Substitutions in a minibinder for an oxidoreductase

The target is an NAD(P)H-dependent oxidoreductase from Corynebacterium.

Target sequence: MRKLVVVSAGVSDPSTTRILANRIAEAVDVQVSKRGEGLEIEYIELRELAVSLGTVMSTGLYDEKLRTALDTVSGADGLIAATPVFARP

Starting binder sequence: MRIFIAKIRSDDGFRFYVVGSTKEDFEYFLSKSLEEYRKIGPVRVEEIKEAPEEAIVDDFLEMQ

Computed backbone of the complex, before any changes:
């Protein structure tokens, strides 16, 4: 059993960001299936971590929510994250 | 634990990241991600790094 974490940012729905992340996850699923394995996908929404990330910026302290998210990433075989770019190339 | 991180930019205003826990998984995920994105439009790999897993927090901050 392989585990993939998909991290998304942005708030629009439907989101091109989510569509692109899903296409990549589907390609990984196909390849894992060719190896005779299953794929488990877990999603992390960065907006749910916004306060925790701000706290790290301000204080350097990792709160429990951010620590849990890092543990999820650490336990995965791979990660894909996608975000819109708002300001500059 | 050390990971491999690629930062990729698309011409249509998206950035995405590919991470793998081994070089083999990283190269595989990166290749498939680029293949899928290129069906939509041009993309560029802006950076590849090997770093402690906590370094992903810097990329999360950039995504906000």
């Amino acid at each position: 059993m392989r585990k993939l974490v998909v991290v998304s940012a942005g708030v629009s729905d439907p989101s091109t960001t989510r569509i692109l992340a899903n296409r990549i996850a589907e390609a990984v699923d196909v390849q894992v299936s060719k190896r005779g394995e299953g794929l488990e996908i877990e999603y992390i929404e960065l907006r749910e971590l916004a306060v925790s990330l701000g706290t790290v910026m301000s204080t350097g302290l990792y709160d429990e929510k951010l620590r849990t998210a890092l543990d999820t990433v650490s336990g995965a075989d791979g990660l894909i994250a996608a975000t819109p770019v708002f300001a500059r190339p | 634990m050390r990971i491999f991180i690629a930062k990729i930019r698309s011409d249509d205003g998206f950035r995405f990241y590919v991470v793998g826990s081994t070089k083999e998984d990283f190269e595989y995920f990166l290749s498939k991600s680029l293949e899928e994105y290129r069906k939509i439009g041009p993309v560029r790999v802006e950076e590849i790094k090997e770093a402690p897993e906590e370094a992903i927090v810097d990329d999360f901050l950039e995504m906000q």

All interfaces here are computer models, and the binding effects are predicted from them, not measured.

What happens when the starting binder, the first baseline, receives F to L at position 14 and K to Q at position 32?

Prediction: The pair is tolerated, and the baseline stays. Leucine keeps the ring's contact with target P84 but loses T16 and T17, while glutamine lies against target Q31 as lysine does.

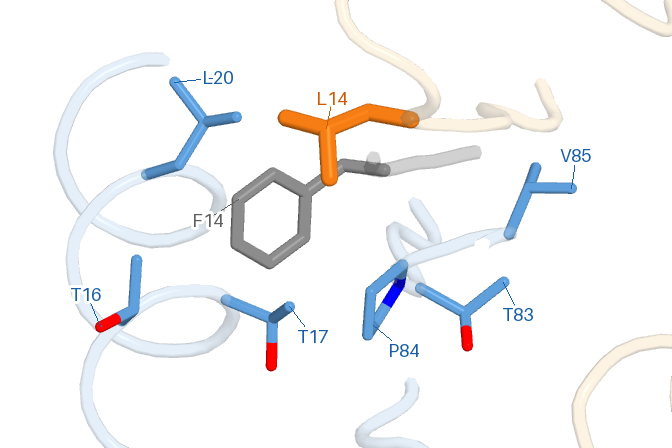
F (gray) to L (orange) at position 14, with target residues including T16, T17 and P84 in blue. Each close-up shows one of several predicted models, with close polar atoms joined by dashes; the text follows the consensus of the predictions, so the two can differ.

How does S to K at position 21 fare?

Prediction: It is expected to enhance affinity and joins the baseline. In this binder loop, serine hydrogen-bonds to the backbone of target D77. Lysine holds D77 through its own backbone and also bonds to the backbones of target S74 and A76, so its longer reach probably helps.

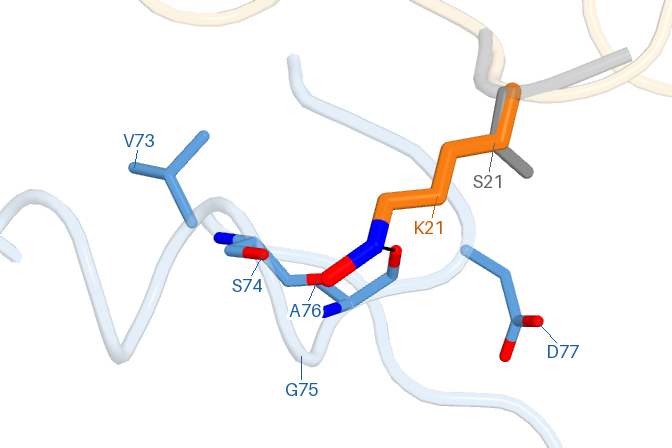
S to K at position 21, near target S74, A76 and D77.

What does S to F at position 33 do?

Prediction: Binding is greatly improved, and this mutant becomes the baseline. Serine, on the binder's first helix, only grazes target I24 and I80. Phenylalanine rests against both, presumably filling a hydrophobic gap that a small polar side chain leaves open.

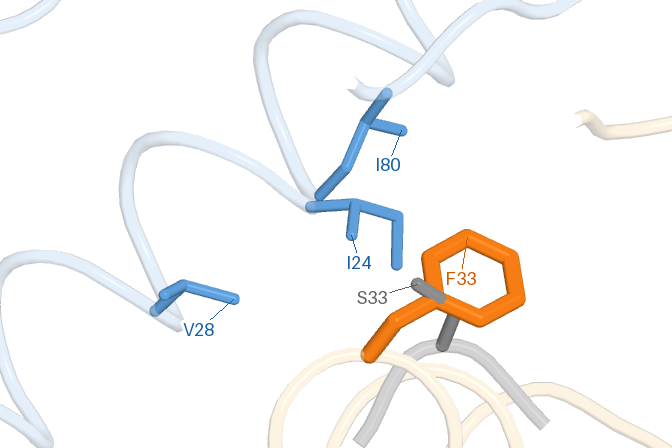
S to F at position 33, with target I24, V28 and I80.

What follows from I to L at position 56?

Prediction: Modelled binding is essentially unchanged, so I56 stays. On the binder's second helix, faint contact with target L70 gives way to faint contact with V73, suggesting that neither isomer contributes much.

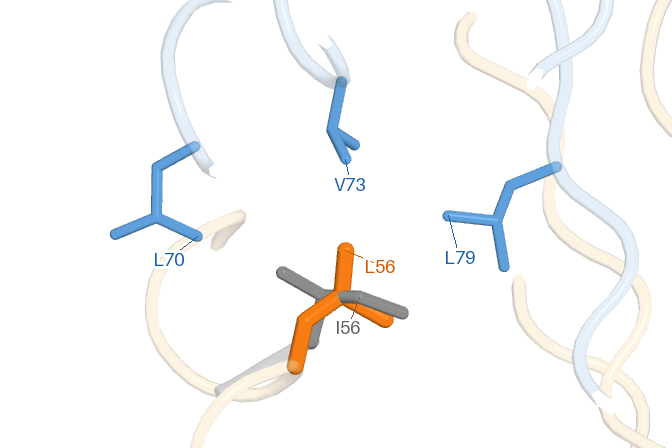
I to L at position 56, with target L70, V73 and L79.

How does a mutant with G to I at position 13 and F to V at position 29 compare?

Prediction: It is far less likely to bind, by the model, and is dropped. Position 13 keeps its backbone hydrogen bond to target V85. On the first helix, binder F29 touches target R2, L4, L39, D77 and G78, whereas valine meets only I80. Losing the ring is the likelier cause, though neither substitution is tested alone.

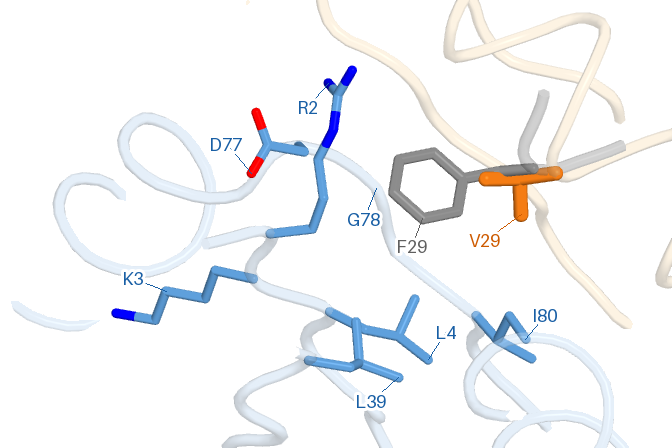
F to V at position 29, among target R2, L4, L39, D77, G78 and I80.

What about V to L at position 19 with Y to D at position 28?

Prediction: The pair is expected to reduce affinity and is set aside. Leucine preserves valine's backbone pairing and contact with target L79. Aspartate, however, finds no lasting partner, whereas tyrosine lies against target R2 and V32 and hydrogen-bonds to E37. A short acid may suit that spot poorly, but leucine could share the blame.

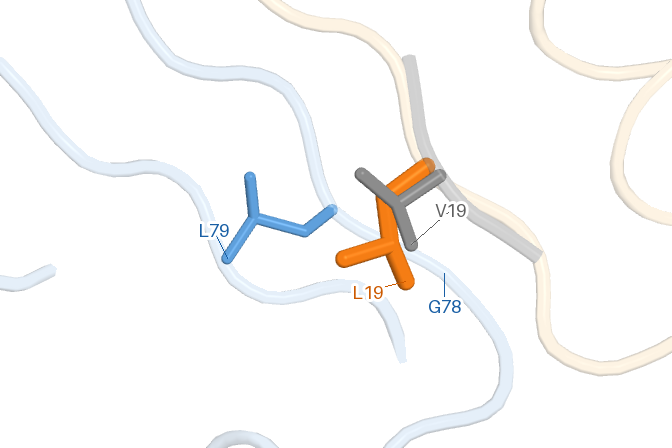
V to L at position 19, beside target G78 and L79.

What is the effect of Y to H at position 17?

Prediction: The substitution is advantageous and is carried forward. Both residues pair the binder's second strand with the backbone of target A81, and the smaller histidine gives up tyrosine's packing there. These contacts do not explain the gain.

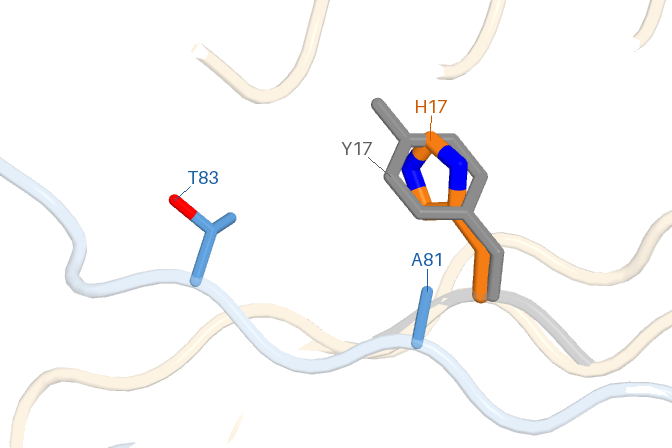
Y to H at position 17, with target A81 and T83.

How does the binder respond to F to T at position 29 with M to G at position 63?

Prediction: Binding is sharply reduced, and the baseline stands. The model cannot place this mutant reliably, so its contacts are uncertain. It lacks both the ring beside target L4 and L39 and the methionine lying along target A81, A82 and T83. Removing hydrophobic bulk from both helices plausibly undermines docking.

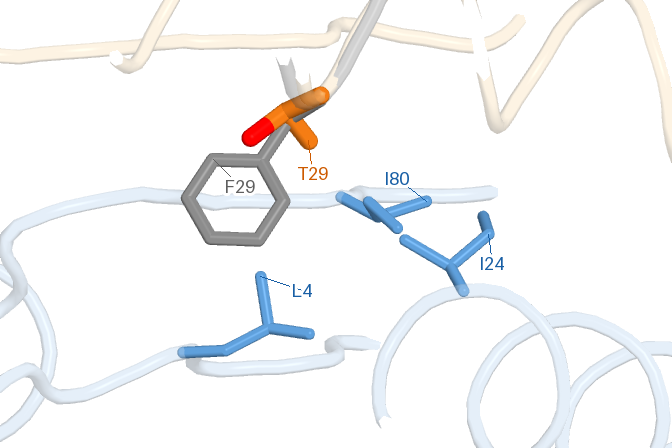
F to T at position 29, with the old binder overlaid on the new pose near target L4, I24 and I80.

What does F to A at position 60 do?

Prediction: It is tolerated, though not adopted. Phenylalanine reaches target V7, L46, L53 and L79, while alanine retains only L79. The contacts leave it unclear why losing so much hydrophobic surface costs so little.

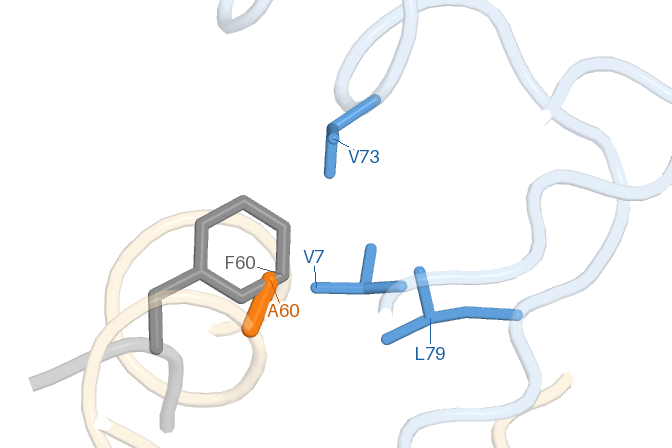
F to A at position 60, with the old binder overlaid on the new pose near target V7, V73 and L79.

How does V to Y at position 19 fare?

Prediction: It is expected to diminish binding, so valine stays. Both residues touch target L79 and hydrogen-bond with its backbone, leaving no evident explanation. The strand may prefer a compact, beta-branched residue here, which would also fit the earlier mutant containing leucine.

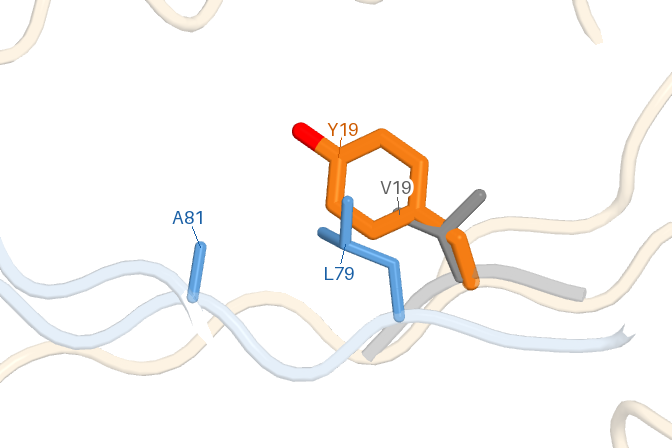
V to Y at position 19, beside target L79 and A81.

What comes of K to L at position 32 with D to M at position 59?

Prediction: The pair is expected to boost binding, and both enter the baseline. Lysine touches target V28, Q31 and V32 but brings its positive charge near R35. Leucine rests against V28 and R35 without that likely repulsion. On the second helix, methionine reaches target L79, whereas aspartate has no stable contact. Either substitution, or both, could supply the gain.

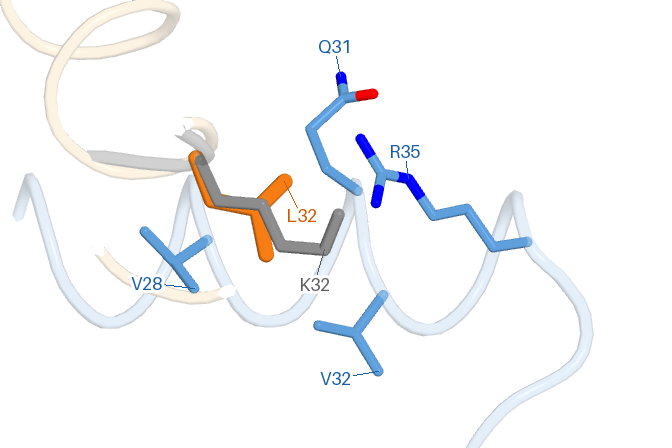
K to L at position 32, with target V28, Q31, V32 and R35.

What happens with F to Y at position 14?

Prediction: Modelled binding is about the same, and F14 remains. Both rings sit against target T17, L20 and P84, so the added hydroxyl appears to matter little.

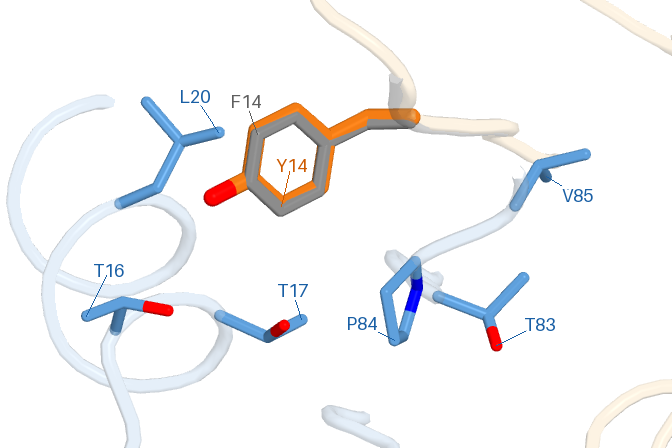
F to Y at position 14, near target T17, L20 and P84.

What is the effect of L to A at position 32?

Prediction: The substitution is damaging, so leucine is retained. Alanine still touches target V28 but no longer reaches R35. Since both side chains are uncharged, leucine's larger nonpolar surface seems to offer something beyond removing lysine's charge.

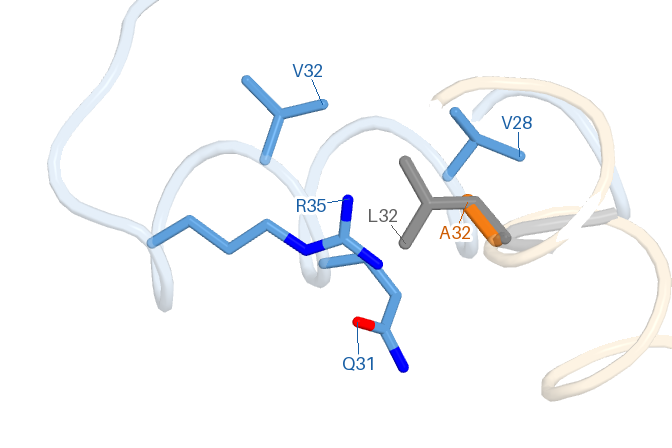
L to A at position 32, near target V28 and R35.

How does L to W at position 61 compare?

Prediction: The mutant is about as likely to bind, by the model, and L61 stays. Tryptophan keeps leucine's contacts with target L53 and M57 and adds G54. Leucine apparently covers this hydrophobic patch well enough.

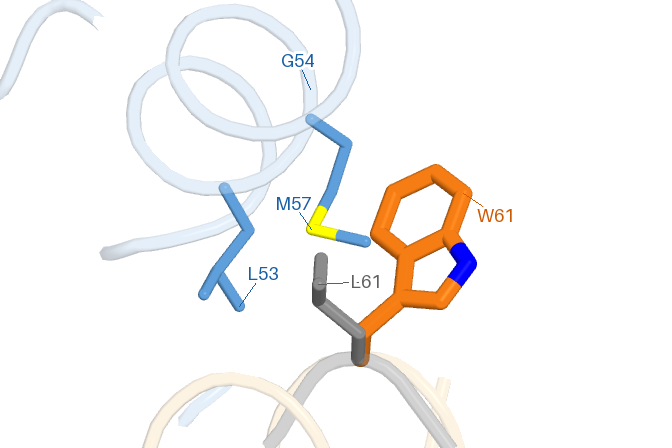
L to W at position 61, with target L53, G54 and M57.

What does R to Q at position 15 do?

Prediction: It is tolerated, leaving the baseline in place. Glutamine loses arginine's contact with target V85 but preserves the backbone hydrogen bond to T83, which needs no particular side chain.

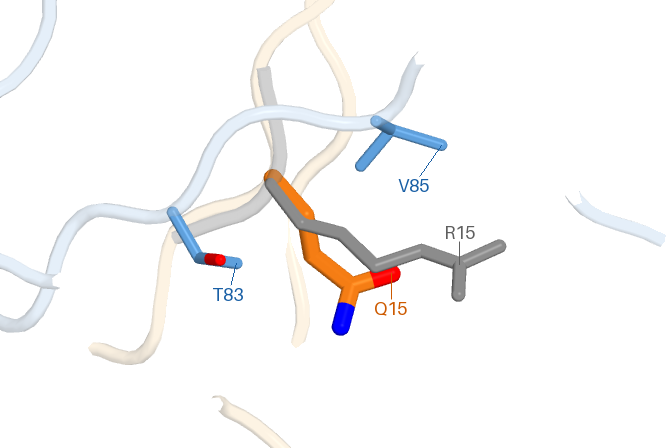
R to Q at position 15, with target T83 and V85.

What about R to E at position 15?

Prediction: Binding is again effectively unchanged in the model, and R15 stays. Glutamate leaves target V85, leans on T83 and keeps the backbone bond. Tolerance of a reversed charge suggests that this position works mainly through its backbone.

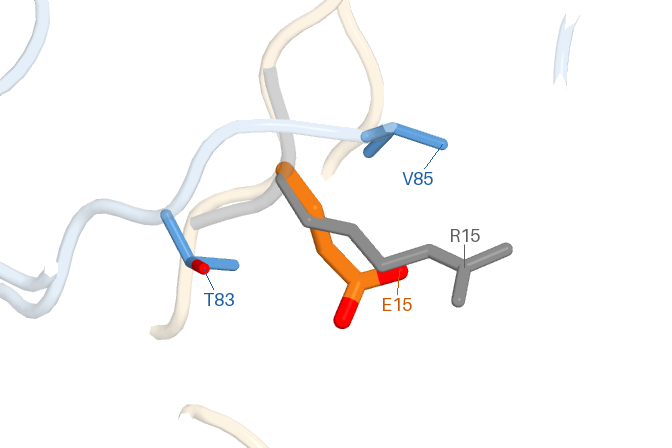
R to E at position 15, beside target T83 and V85.

The best design carries Y to H at position 17, S to K at position 21, K to L at position 32, S to F at position 33 and D to M at position 59. Its predicted binding is greatly improved over the start, and its interface is modelled with confidence.

Final binder sequence: MRIFIAKIRSDDGFRFHVVGKTKEDFEYFLSLFLEEYRKIGPVRVEEIKEAPEEAIVDMFLEMQ

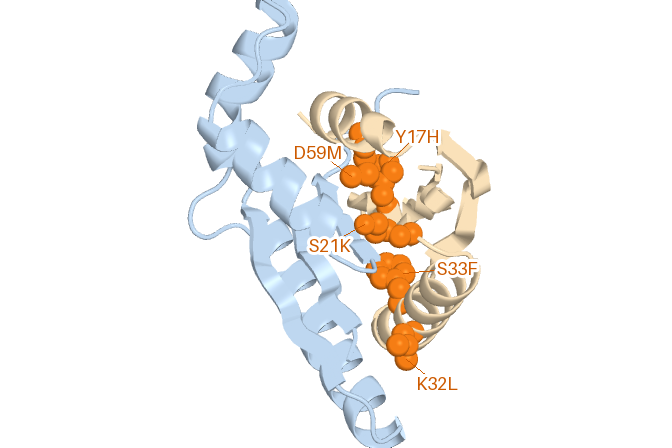
The whole final complex, with the target pale blue, the binder pale orange and side chains that differ from the start as orange spheres.

For this target, the predictions favor a paired strand supported by helices with hydrophobic faces. Binder positions 13, 15, 17 and 19 bond backbone to backbone with target V85, T83, A81 and L79. Along that binder strand, position 15 accepts either charge, 14 accepts an aromatic residue or apparently leucine, 17 prefers histidine to tyrosine, and 19 does best with compact valine. Lysine is favored over serine at loop position 21.

The binder's first helix appears to carry the most important side chains: phenylalanine at 33 against target I24 and I80, leucine at 32 against target V28 and R35, and, judging from double mutants, aromatic rings at 28 and 29. Its second helix is more forgiving at 56, 60 and 61, while the methionines at 59 and 63 are reasonable to keep, though untested alone. The predictions argue against enlarging position 19 or replacing the first helix's large contact residues with small ones.